This site on gp18, a baseplate plug protein of the cyanophage Pam3, poses a mixed chemical problem. An antibody Fv has to accommodate acidic loops, a strand surface bearing aromatic rings and a partly hydrophobic helix, all at once. The structures and binding effects described here come from computation rather than measurement.

Target sequence: MQLVQISAVPSQQFSIPLGGNNYDIKLYSIDGAMAYDLDINSQRLDNNGVWLISGFKMFNDVPLLVYRSQEVNGNLLLQISEDEIPDYTRFGLSQFLYYLTASEAEAYRTVTDL

Starting Fv: VH: QVQLTESGPGLVAPSQSLSITCTVSGFSLTSRKVHWVRQPPGKGLEWLVVIYRKGGGVYNSALKSRLSISKDNSKSQVFLKMNSLQTDDTAMYYCARSLTMDYWGQGTTLTVSS VL: DIELTQSPATLSVTPGDSVSLSCRASQSLYYNLHWYQQKSHESPRLLIKYLRARESGIPSRFSGSGSGTDFTLSINSVETEDFGMYFCQQGYSFSSTFGGGTKLEIK

Folding the sequences together gives this model.
């Protein structure tokens, strides 16, 4: 797994190369919950500006690309203690974002049955 | 109050199979993963296996041909089975919850002797 | 598999001394290194999770540091209750590994 540096702030947006692909990531707080938008290799340019994932809620142990067909490029997972929920004030302290290769993402789904 | 309690046969002959149970309270097995860890007399800790919240197991690679883990969420029980016991499987067997093993049982002693 | 090497195997000190216990990983763990204490005839107890976060109820004389592959548990001014075994544990992969342990004993 590869660590993706994230800040302890209510809203952030960045682009990062991961596994030979470019990931555009938005993380933001809505009503005390963490949400995200995600796009890969600017796919939105071929989809009328619509991001691959938009406005999804973050959950414990749930990779950000929720469908297996999306995992061909790998996945992103917020590693978090089971007694916490996604919380930007904990980013970098007890909550860490990781990139999983496609094979790591498949292994993760095998053990979690997601 | 979070509590884990191990129970097992105490004494088993070589070549037989071990079956030990971890009974948990104060949390749900649908919300937390559970580990088995053993400690031979006078030696260090050896991680054996984890069962994920949805029932997938990940095993110590040196032992995985002999280990099996399962659980019953409604009974709050996790079951460890180990086949082909040898005298060097003599140890204290602990269950512990969560990724960071924040709660441990008191352990149950297994002696493998003819 | 990820190997964890703890050193020294035994550390003899007088109460009031400050000490450092080493854990070295065979690959980068980032923050996925945790420390446990085990006193004689007791179950292990989590001290520090995610490299540097003290578990609730753990005295401030315990601290964790390090990066990548080299990690340290520091105990500032050892107390008589601190003698026992100390283990590092990695939770980086889907499996886990413990180090061999360091025995902290009275001199």
């Amino acid at each position: 797994m590869q660590l993706v540096q994230i800040s302890a702030v209510p809203s952030q947006q960045f682009s990062i190369p991961l596994g030979g692909n470019n990931y555009d990531i938005k993380l933001y707080s809505i009503d005390g919950a963490m949400a995200y938008d995600l796009d890969i290799n600017s796919q939105r340019l071929d989809n009328n500006g619509v991001w691959l994932i938009s406005g999804f809620k973050m959950f414990n142990d749930v990779p950000l690309l929720v469908y297996r067909s999306q995992e061909v490029n790998g996945n992103l997972l917020l590693q978090i203690s089971e007694d916490e929920i996604p919380d930007y004030t904990r980013f970098g302290l007890s909550q860490f974002l990781y990139y999983l290769t496609a094979s790591e993402a498949e292994a993760y789904r095998t053990v979690t049955d997601l | 109050q979070v509590q884990l309690t191990e129970s097992g046969p105490g004494l088993v002959a070589p070549s037989q199979s071990l079956s030990i149970t971890c009974t948990v309270s104060g949390f749900s097995l649908t919300s937390r993963k559970v580990h088995w860890v053993r400690q031979p007399p006078g030696k260090g800790l050896e991680w054996l296996v984890v069962i994920y919240r949805k029932g997938g197991g990940v095993y110590n690679s040196a032992l995985k041909s002999r280990l099996s883990i399962s659980k019953d969420n409604s009974k709050s029980q996790v079951f460890l089975k180990m086949n082909s016991l040898q005298t060097d499987d003599t140890a204290m067997y602990y269950c512990a919850r969560s990724l960071t093993m924040d709660y441990w049982g008191q352990g149950t002693t297994l002696t493998v002797s003819s | 598999d990820i190997e964890l090497t703890q050193s020294p195997a035994t550390l003899s000190v007088t109460p009031g001394d400050s000490v450092s216990l080493s854990c070295r990983a065979s690959q980068s763990l980032y923050y996925n290194l945790h420390w446990y204490q085990q006193k004689s005839h007791e179950s292990p107890r989590l001290l520090i999770k995610y490299l540097r976060a003290r578990e609730s109820g753990i005295p401030s004389r315990f601290s964790g540091s390090g990066s990548g592959t080299d990690f340290t548990l520091s105990i500032n001014s050892v107390e008589t209750e601190d003698f026992g075994m100390y283990f590092c544990q990695q939770g980086y992969s889907f499996s886990s590994t413990f180090g061999g342990g360091t025995k902290l004993e009275i001199k």

HC and LC mark the binder's heavy and light chains, each numbered sequentially rather than by an antibody scheme. Residues without either label belong to the target. The starting Fv is the first lead.

## Variant 1: LC Phe94

The binder is modified with leucine in place of LC Phe94, and its predicted affinity rises. In CDR-L3, the phenylalanine rests against Ala107 and Tyr108 of the target helix. Leucine keeps both and adds Val111, although HC Lys54 loses touch with Thr112. A flexible aliphatic side chain probably fits this surface better than a flat ring. This variant becomes the current lead.

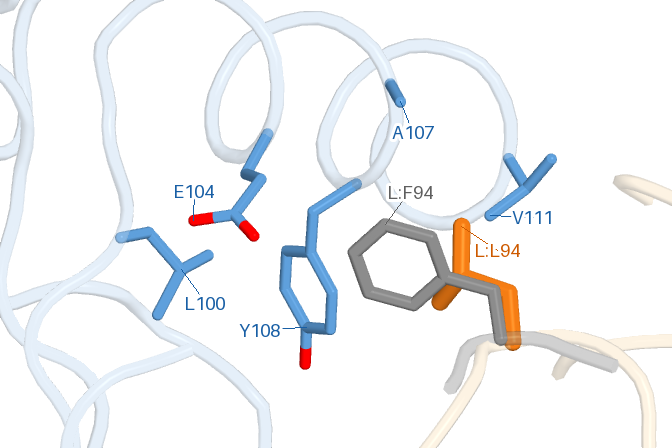
Leucine (orange) in place of LC Phe94 (gray), with target residues in blue, including Ala107, Tyr108 and Val111. The close-ups each come from a single predicted structure, whose polar contacts are dashed; the text counts only contacts that most of the models share.

## Variant 2: HC Gly56, Val58 and Leu99

Substituting methionine for HC Gly56, tyrosine for HC Val58 and asparagine for HC Leu99 reduces predicted affinity. Methionine lies against Val111, which glycine only grazes, and tyrosine inherits valine's contact with the same residue. Asparagine preserves the backbone hydrogen bond to Glu82. These contacts do not explain the decline, and the lead is unchanged.

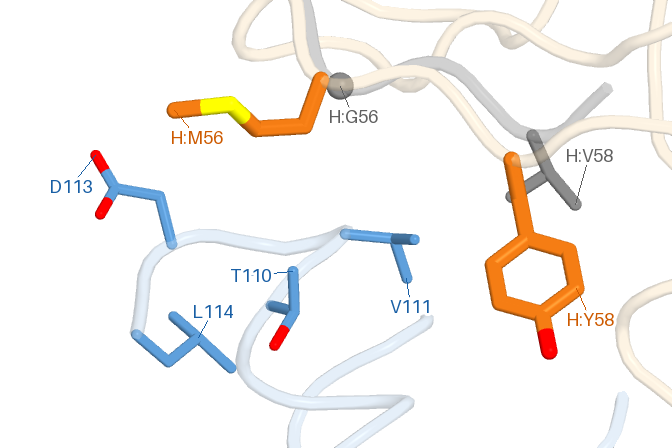
Methionine in place of HC Gly56 and tyrosine in place of HC Val58, near Val111 and Leu114.

## Variant 3: HC Arg32

The modeled complex suggests that tyrosine in place of HC Arg32 tightens binding relative to the current lead. Both side chains lie against Glu82 and Asp83, but the arginine forms no salt bridge there. With tyrosine present, neighboring HC Lys33 trades simple contact with Glu82 for a salt bridge. The ring may help CDR-H1 present the better-placed charge. The mutation is carried forward.

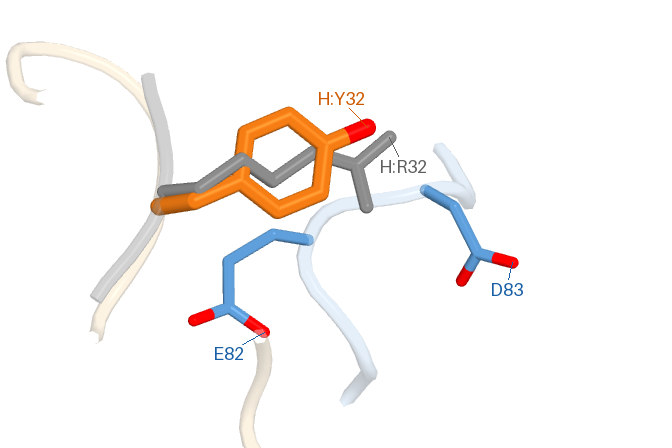
Tyrosine in place of HC Arg32, beside Glu82 and Asp83.

## Variant 4: HC Ser98, HC Leu99 and LC Tyr30

With lysine in place of HC Ser98, phenylalanine in place of HC Leu99 and alanine in place of LC Tyr30, predicted affinity falls sharply. No reliable binding arrangement emerges. In the lead, the serine and the leucine backbone hydrogen-bond to Glu82, while the tyrosine covers Leu3 and Tyr98. Crowding in CDR-H3 or loss of the LC ring could be responsible. The lead stands.

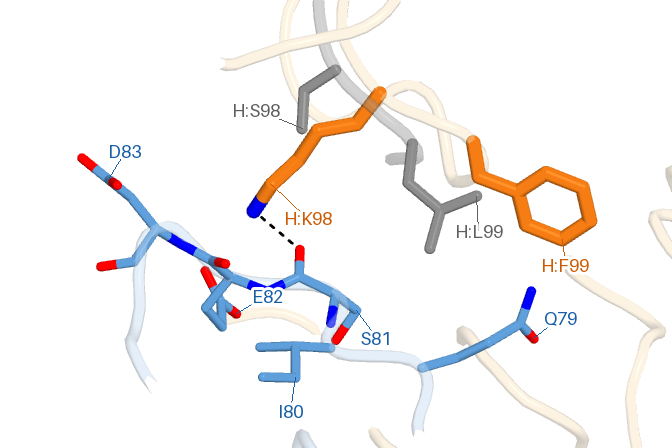
Lysine in place of HC Ser98 and phenylalanine in place of HC Leu99, near Ser81, Glu82 and Asp83.

## Variant 5: HC Tyr52, HC Gly56 and LC Tyr31

Introducing phenylalanine in place of HC Tyr52, alanine in place of HC Gly56 and arginine in place of LC Tyr31 greatly reduces predicted affinity. The complex cannot be modeled with confidence. In the lead, HC Tyr52 meets Val111 and Thr112, and LC Tyr31 meets Leu3 and Phe96. Arginine seems poorly suited to that nonpolar pair, but the lost HC hydroxyl or added methyl could also matter. None is kept.

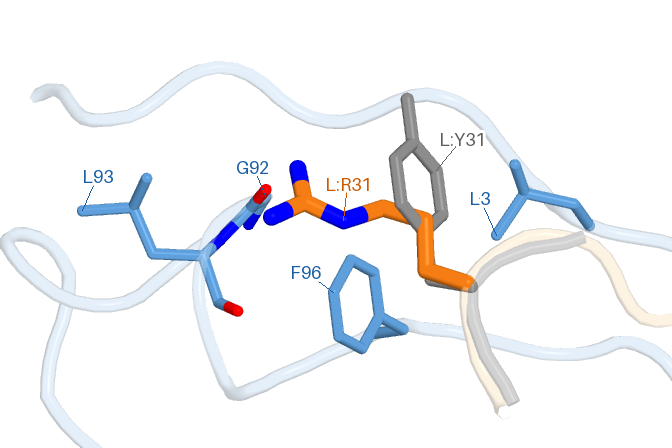
Arginine in place of LC Tyr31, laid onto the earlier design's pose near Leu3 and Phe96.

## Variant 6: HC Ser98

Modeling suggests that tyrosine in place of HC Ser98 loosens binding drastically. The serine hydrogen-bonds to Glu82, whereas the tyrosine variant has no dependable placement on the target. This position probably lacks room for a large side chain, which would also fit the result with lysine in variant 4. Serine stays.

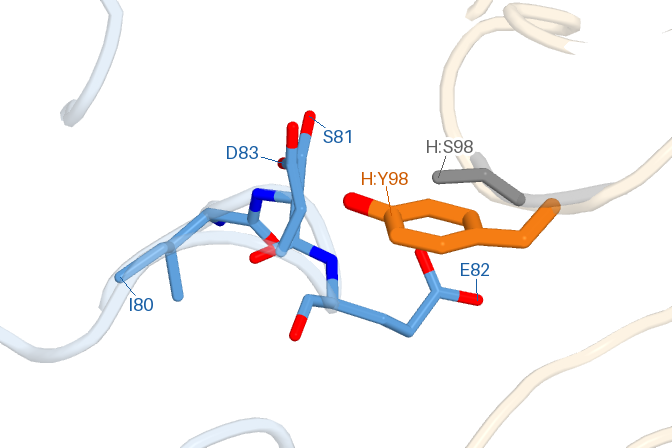
Tyrosine in place of HC Ser98, laid onto the earlier design's pose near Glu82.

## Variant 7: LC Leu94

The binder receives valine in place of LC Leu94, and its predicted affinity falls steeply. Leucine spans Ala107, Tyr108 and Val111, but with valine the docking becomes uncertain. Shorter and branched nearer the backbone, valine may not reach the helix as leucine and phenylalanine do. Hydrophobicity alone appears insufficient, and leucine is retained.

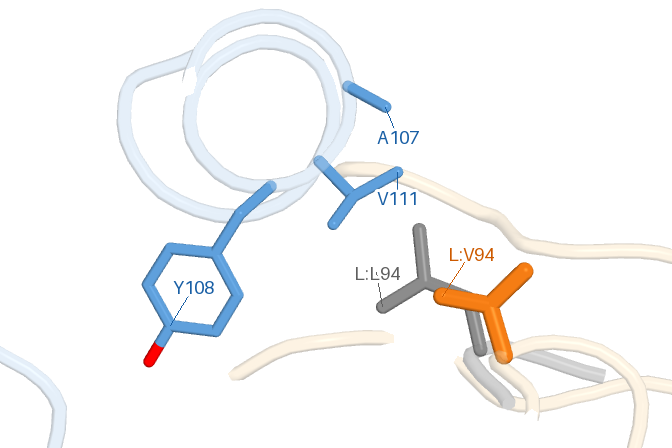
Valine in place of LC Leu94, laid onto the earlier design's pose beside Ala107, Tyr108 and Val111.

## Variant 8: HC Tyr52 and Gly56

Substituting glutamate for HC Tyr52 and valine for HC Gly56 strongly reduces predicted affinity. No trustworthy complex results. Glutamate would put a charge where the ring covers Val111 and Thr112, and valine adds bulk where glycine skims Val111 and Leu114. Either could disrupt CDR-H2 against the helix, and the lead is unchanged.

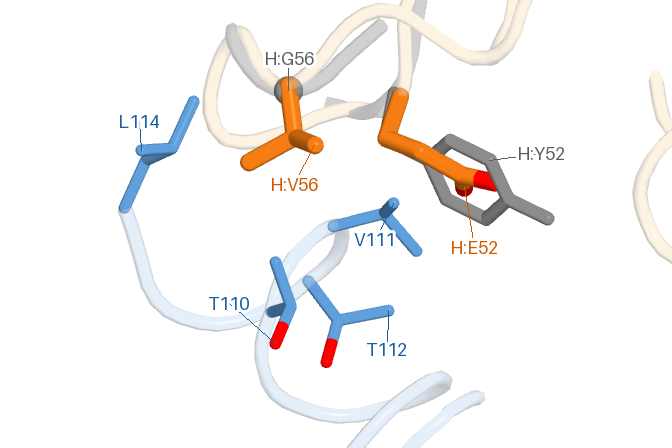
Glutamate in place of HC Tyr52 and valine in place of HC Gly56, laid onto the earlier design's pose near Val111, Thr112 and Leu114.

## Variant 9: HC Lys33, HC Leu99 and LC Tyr30

The modeled complex suggests that arginine in place of both HC Lys33 and HC Leu99, with histidine in place of LC Tyr30, tightens binding. HC Arg33 keeps the salt bridge and backbone hydrogen bond to Glu82 and fits more closely against it. HC Arg99 keeps its own backbone bond to Glu82 while exchanging contact with Ser81 for Gln79. Histidine still covers Leu3 and Tyr98.

HC Ser98 loses its hydrogen bond to Glu82, so that bond appears dispensable. Extra positive charge near an acidic loop plausibly helps, though no mutation is isolated. All three enter the current lead.

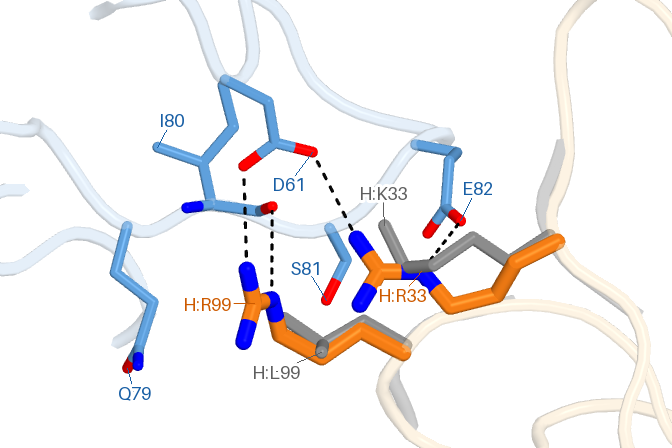
Arginine in place of HC Leu99 and HC Lys33, near Asp61, Gln79, Ser81 and Glu82.

## Variant 10: LC His30 and Tyr92

With aspartate in place of LC His30 and leucine in place of LC Tyr92, predicted affinity holds roughly steady. Aspartate maintains contact with Leu3 and Tyr98 and adds a hydrogen bond to Tyr98. Leucine gives up the tyrosine's contact and hydrogen bond with Met1, instead touching Tyr98 and bonding to Gln79 through its backbone. Gains and losses may cancel, and neither mutation is adopted here.

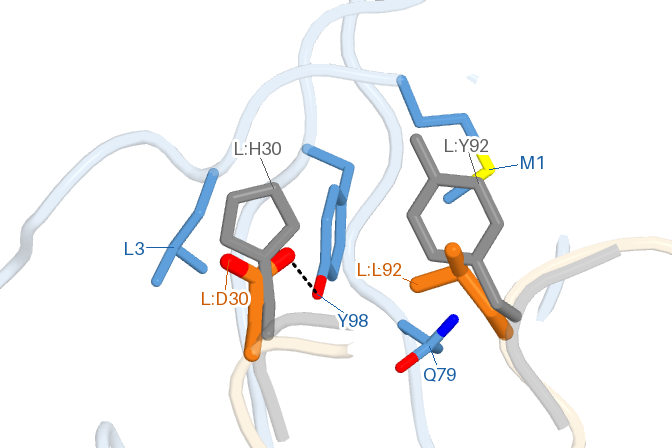
Aspartate in place of LC His30 and leucine in place of LC Tyr92, near Met1, Leu3, Gln79 and Tyr98.

## Variant 11: LC Asn32 and Tyr50

Substituting histidine for LC Asn32 and arginine for LC Tyr50 reduces predicted affinity by a wide margin. Histidine preserves the hydrogen bonds to Gln79 and Tyr98 and nestles against Phe96 and Tyr98. Arginine still touches Ser94, but loses the tyrosine's Ser81 hydrogen bond and Phe96 contact, and sits near the like-charged Arg90. Several HC contacts also rearrange. The losses and repulsion at LC position 50 are a likely, though unisolated, cause. The lead stands.

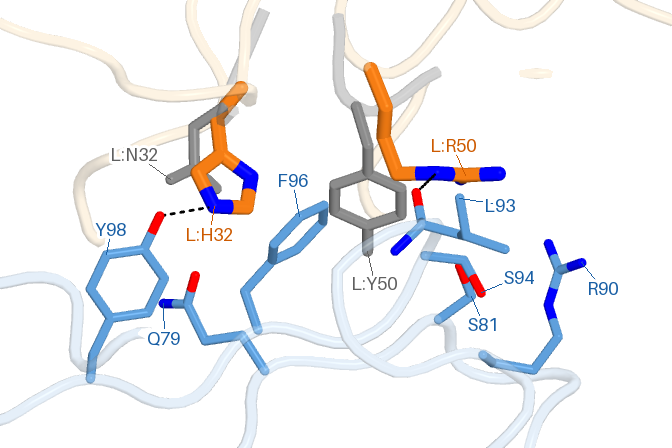
Arginine in place of LC Tyr50 and histidine in place of LC Asn32, near Gln79, Ser81, Arg90, Phe96 and Tyr98.

## Variant 12: HC Tyr52

Modeling suggests that isoleucine in place of HC Tyr52 loosens binding severely. The tyrosine lies across Val111 and Thr112, while the isoleucine variant settles into no credible arrangement. Its branched side chain probably cannot reproduce the ring's broad face. The hydroxyl may matter too, although phenylalanine was tried only alongside other mutations. Tyrosine stays.

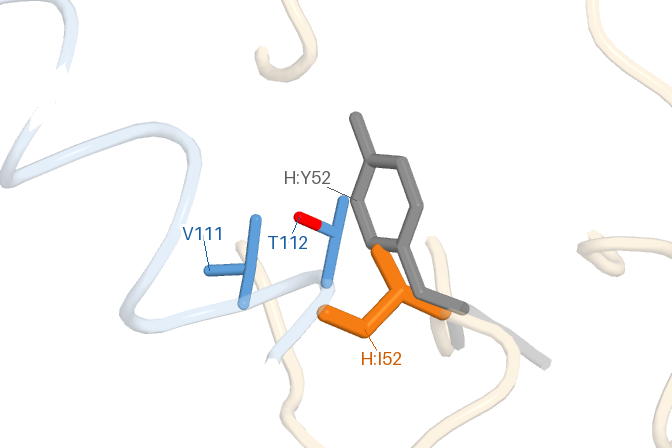
Isoleucine in place of HC Tyr52, laid onto the earlier design's pose beside Val111 and Thr112.

## Variant 13: HC Ser31 and LC Tyr50

The binder takes asparagine in place of HC Ser31 and leucine in place of LC Tyr50, and its predicted affinity drops sharply. Asparagine, like serine, only brushes Glu82. Leucine retains contact with Ser94 and Phe96 but cannot hydrogen-bond to Ser81. The Fv shifts on the target, and HC Tyr32 loses Asp83. Both replacements of LC Tyr50 forfeit the Ser81 bond, hinting that it helps hold the orientation. Neither mutation is kept.

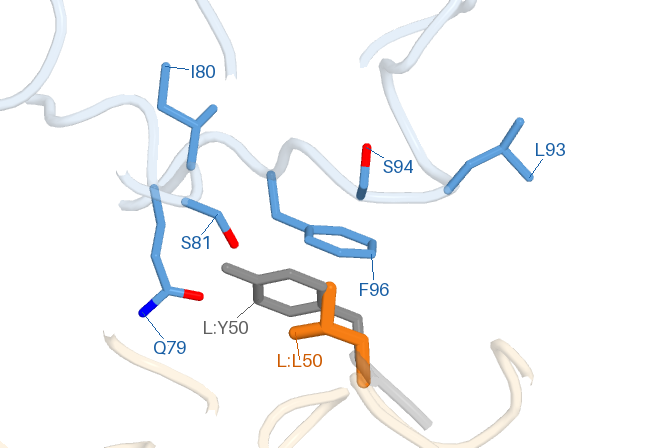
Leucine in place of LC Tyr50, near Ser81, Ser94 and Phe96.

## Variant 14: HC Arg33, HC Lys54 and LC Asn32

Introducing asparagine in place of HC Arg33, leucine in place of HC Lys54 and tyrosine in place of LC Asn32 greatly reduces predicted affinity. The binding geometry is left unresolved. The mutations remove the charge paired with Glu82, put a nonpolar group beside Thr112 and Asp113, and enlarge the hydrogen-bond partner of Gln79 and Tyr98. Any of these could be costly, and the lead is unchanged.

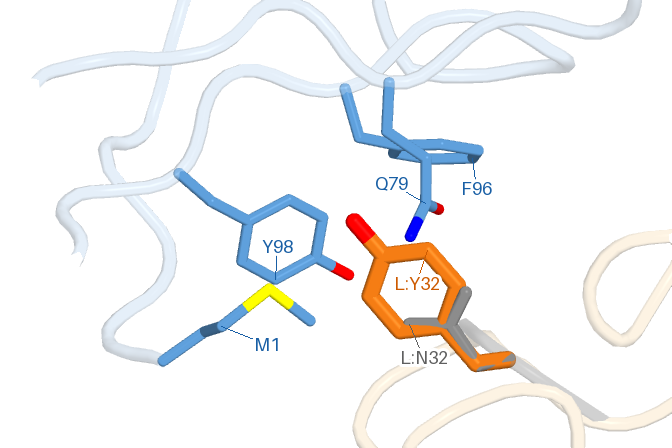
Tyrosine in place of LC Asn32, laid onto the earlier design's pose near Gln79, Phe96 and Tyr98.

## Variant 15: LC Leu29

The modeled complex suggests that methionine in place of LC Leu29 leaves binding essentially unchanged. Both residues have only marginal contact with Tyr98, so this conservative CDR-L1 swap probably alters little that the target meets. Leucine stays.

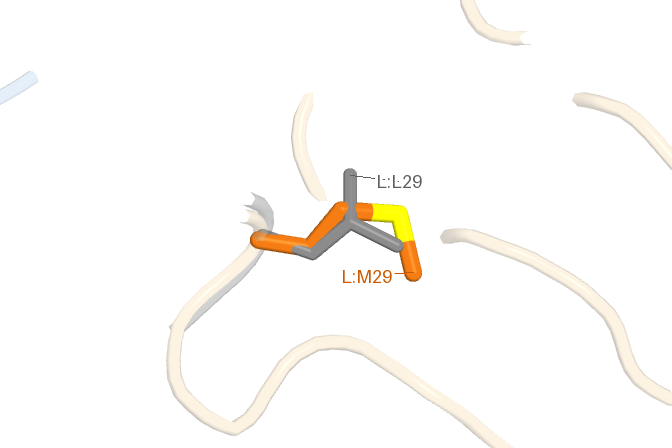
Methionine in place of LC Leu29, with no target residue close enough to be drawn.

## Variant 16: LC Ala53 and Tyr92

With valine in place of LC Ala53 and leucine in place of LC Tyr92, predicted affinity rises. Valine in CDR-L2 settles against Leu93, which alanine scarcely reaches. Leucine again trades the Met1 interactions for a backbone hydrogen bond to Gln79. HC Lys54 gains contact with Leu114, while HC Tyr32 loses Asp83. The added hydrophobic contact may contribute, since LC Leu92 also appears in the neutral variant 10, but neither mutation is tested alone. Both are carried forward.

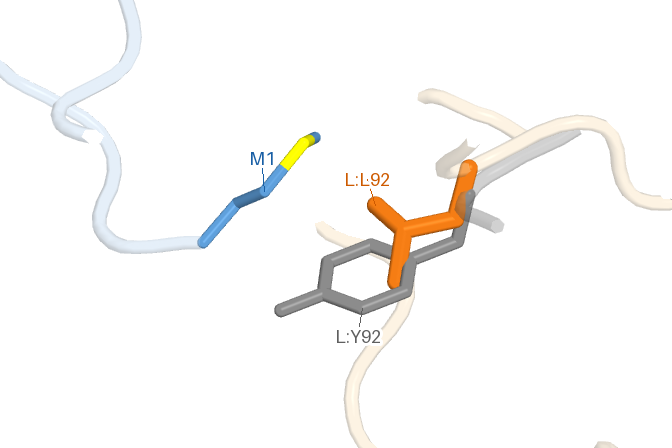
Leucine in place of LC Tyr92, near Met1.

## The resulting design

Variant 16 is the best overall, with a confidently modeled interface and predicted binding far better than the starting Fv's. It carries HC Tyr32, Arg33 and Arg99, and LC His30, Val53, Leu92 and Leu94.

Final Fv: VH: QVQLTESGPGLVAPSQSLSITCTVSGFSLTSYRVHWVRQPPGKGLEWLVVIYRKGGGVYNSALKSRLSISKDNSKSQVFLKMNSLQTDDTAMYYCARSRTMDYWGQGTTLTVSS VL: DIELTQSPATLSVTPGDSVSLSCRASQSLHYNLHWYQQKSHESPRLLIKYLRVRESGIPSRFSGSGSGTDFTLSINSVETEDFGMYFCQQGLSLSSTFGGGTKLEIK

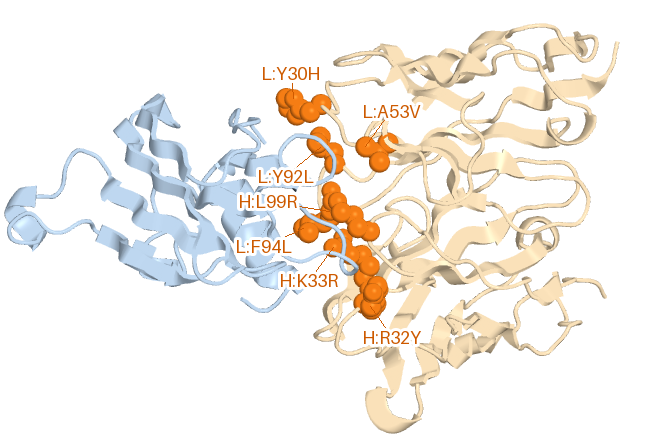
The final complex, with the target pale blue, the binder pale orange and side chains that differ from the start as orange spheres.

## What this target wants

At the acidic loops, the predictions favor well-placed positive charge. HC Arg33 pairs with Glu82 and HC Arg53 with Asp61, while the backbones of HC Arg33 and Arg99 also bond to Glu82. Beside them, tyrosine is preferred to arginine at HC position 32, and small serine suits HC position 98. HC Asp102 remains near the like-charged Asp83, an untested possible liability.

Along the helix, the predictions favor nonpolar surfaces of the right shape: LC Leu94 across Ala107, Tyr108 and Val111, and HC Tyr52 over Val111 and Thr112. Around the strands, they favor keeping LC Tyr31 against Leu3 and Phe96, LC Asn32 bonded to Gln79 and Tyr98, and LC Tyr50 bridging Ser81 and Phe96. LC Val53 offers a hydrophobic partner for Leu93, and LC positions 29, 30 and 92 tolerate some variation.

The predictions argue against bulk at HC position 98, valine at LC position 94 and isoleucine at HC position 52. Less certainly, because these come only in combinations, they disfavor replacing HC Gly56, removing the charge at HC position 33, and giving up LC Tyr50, whether for leucine or for a positive charge near Arg90.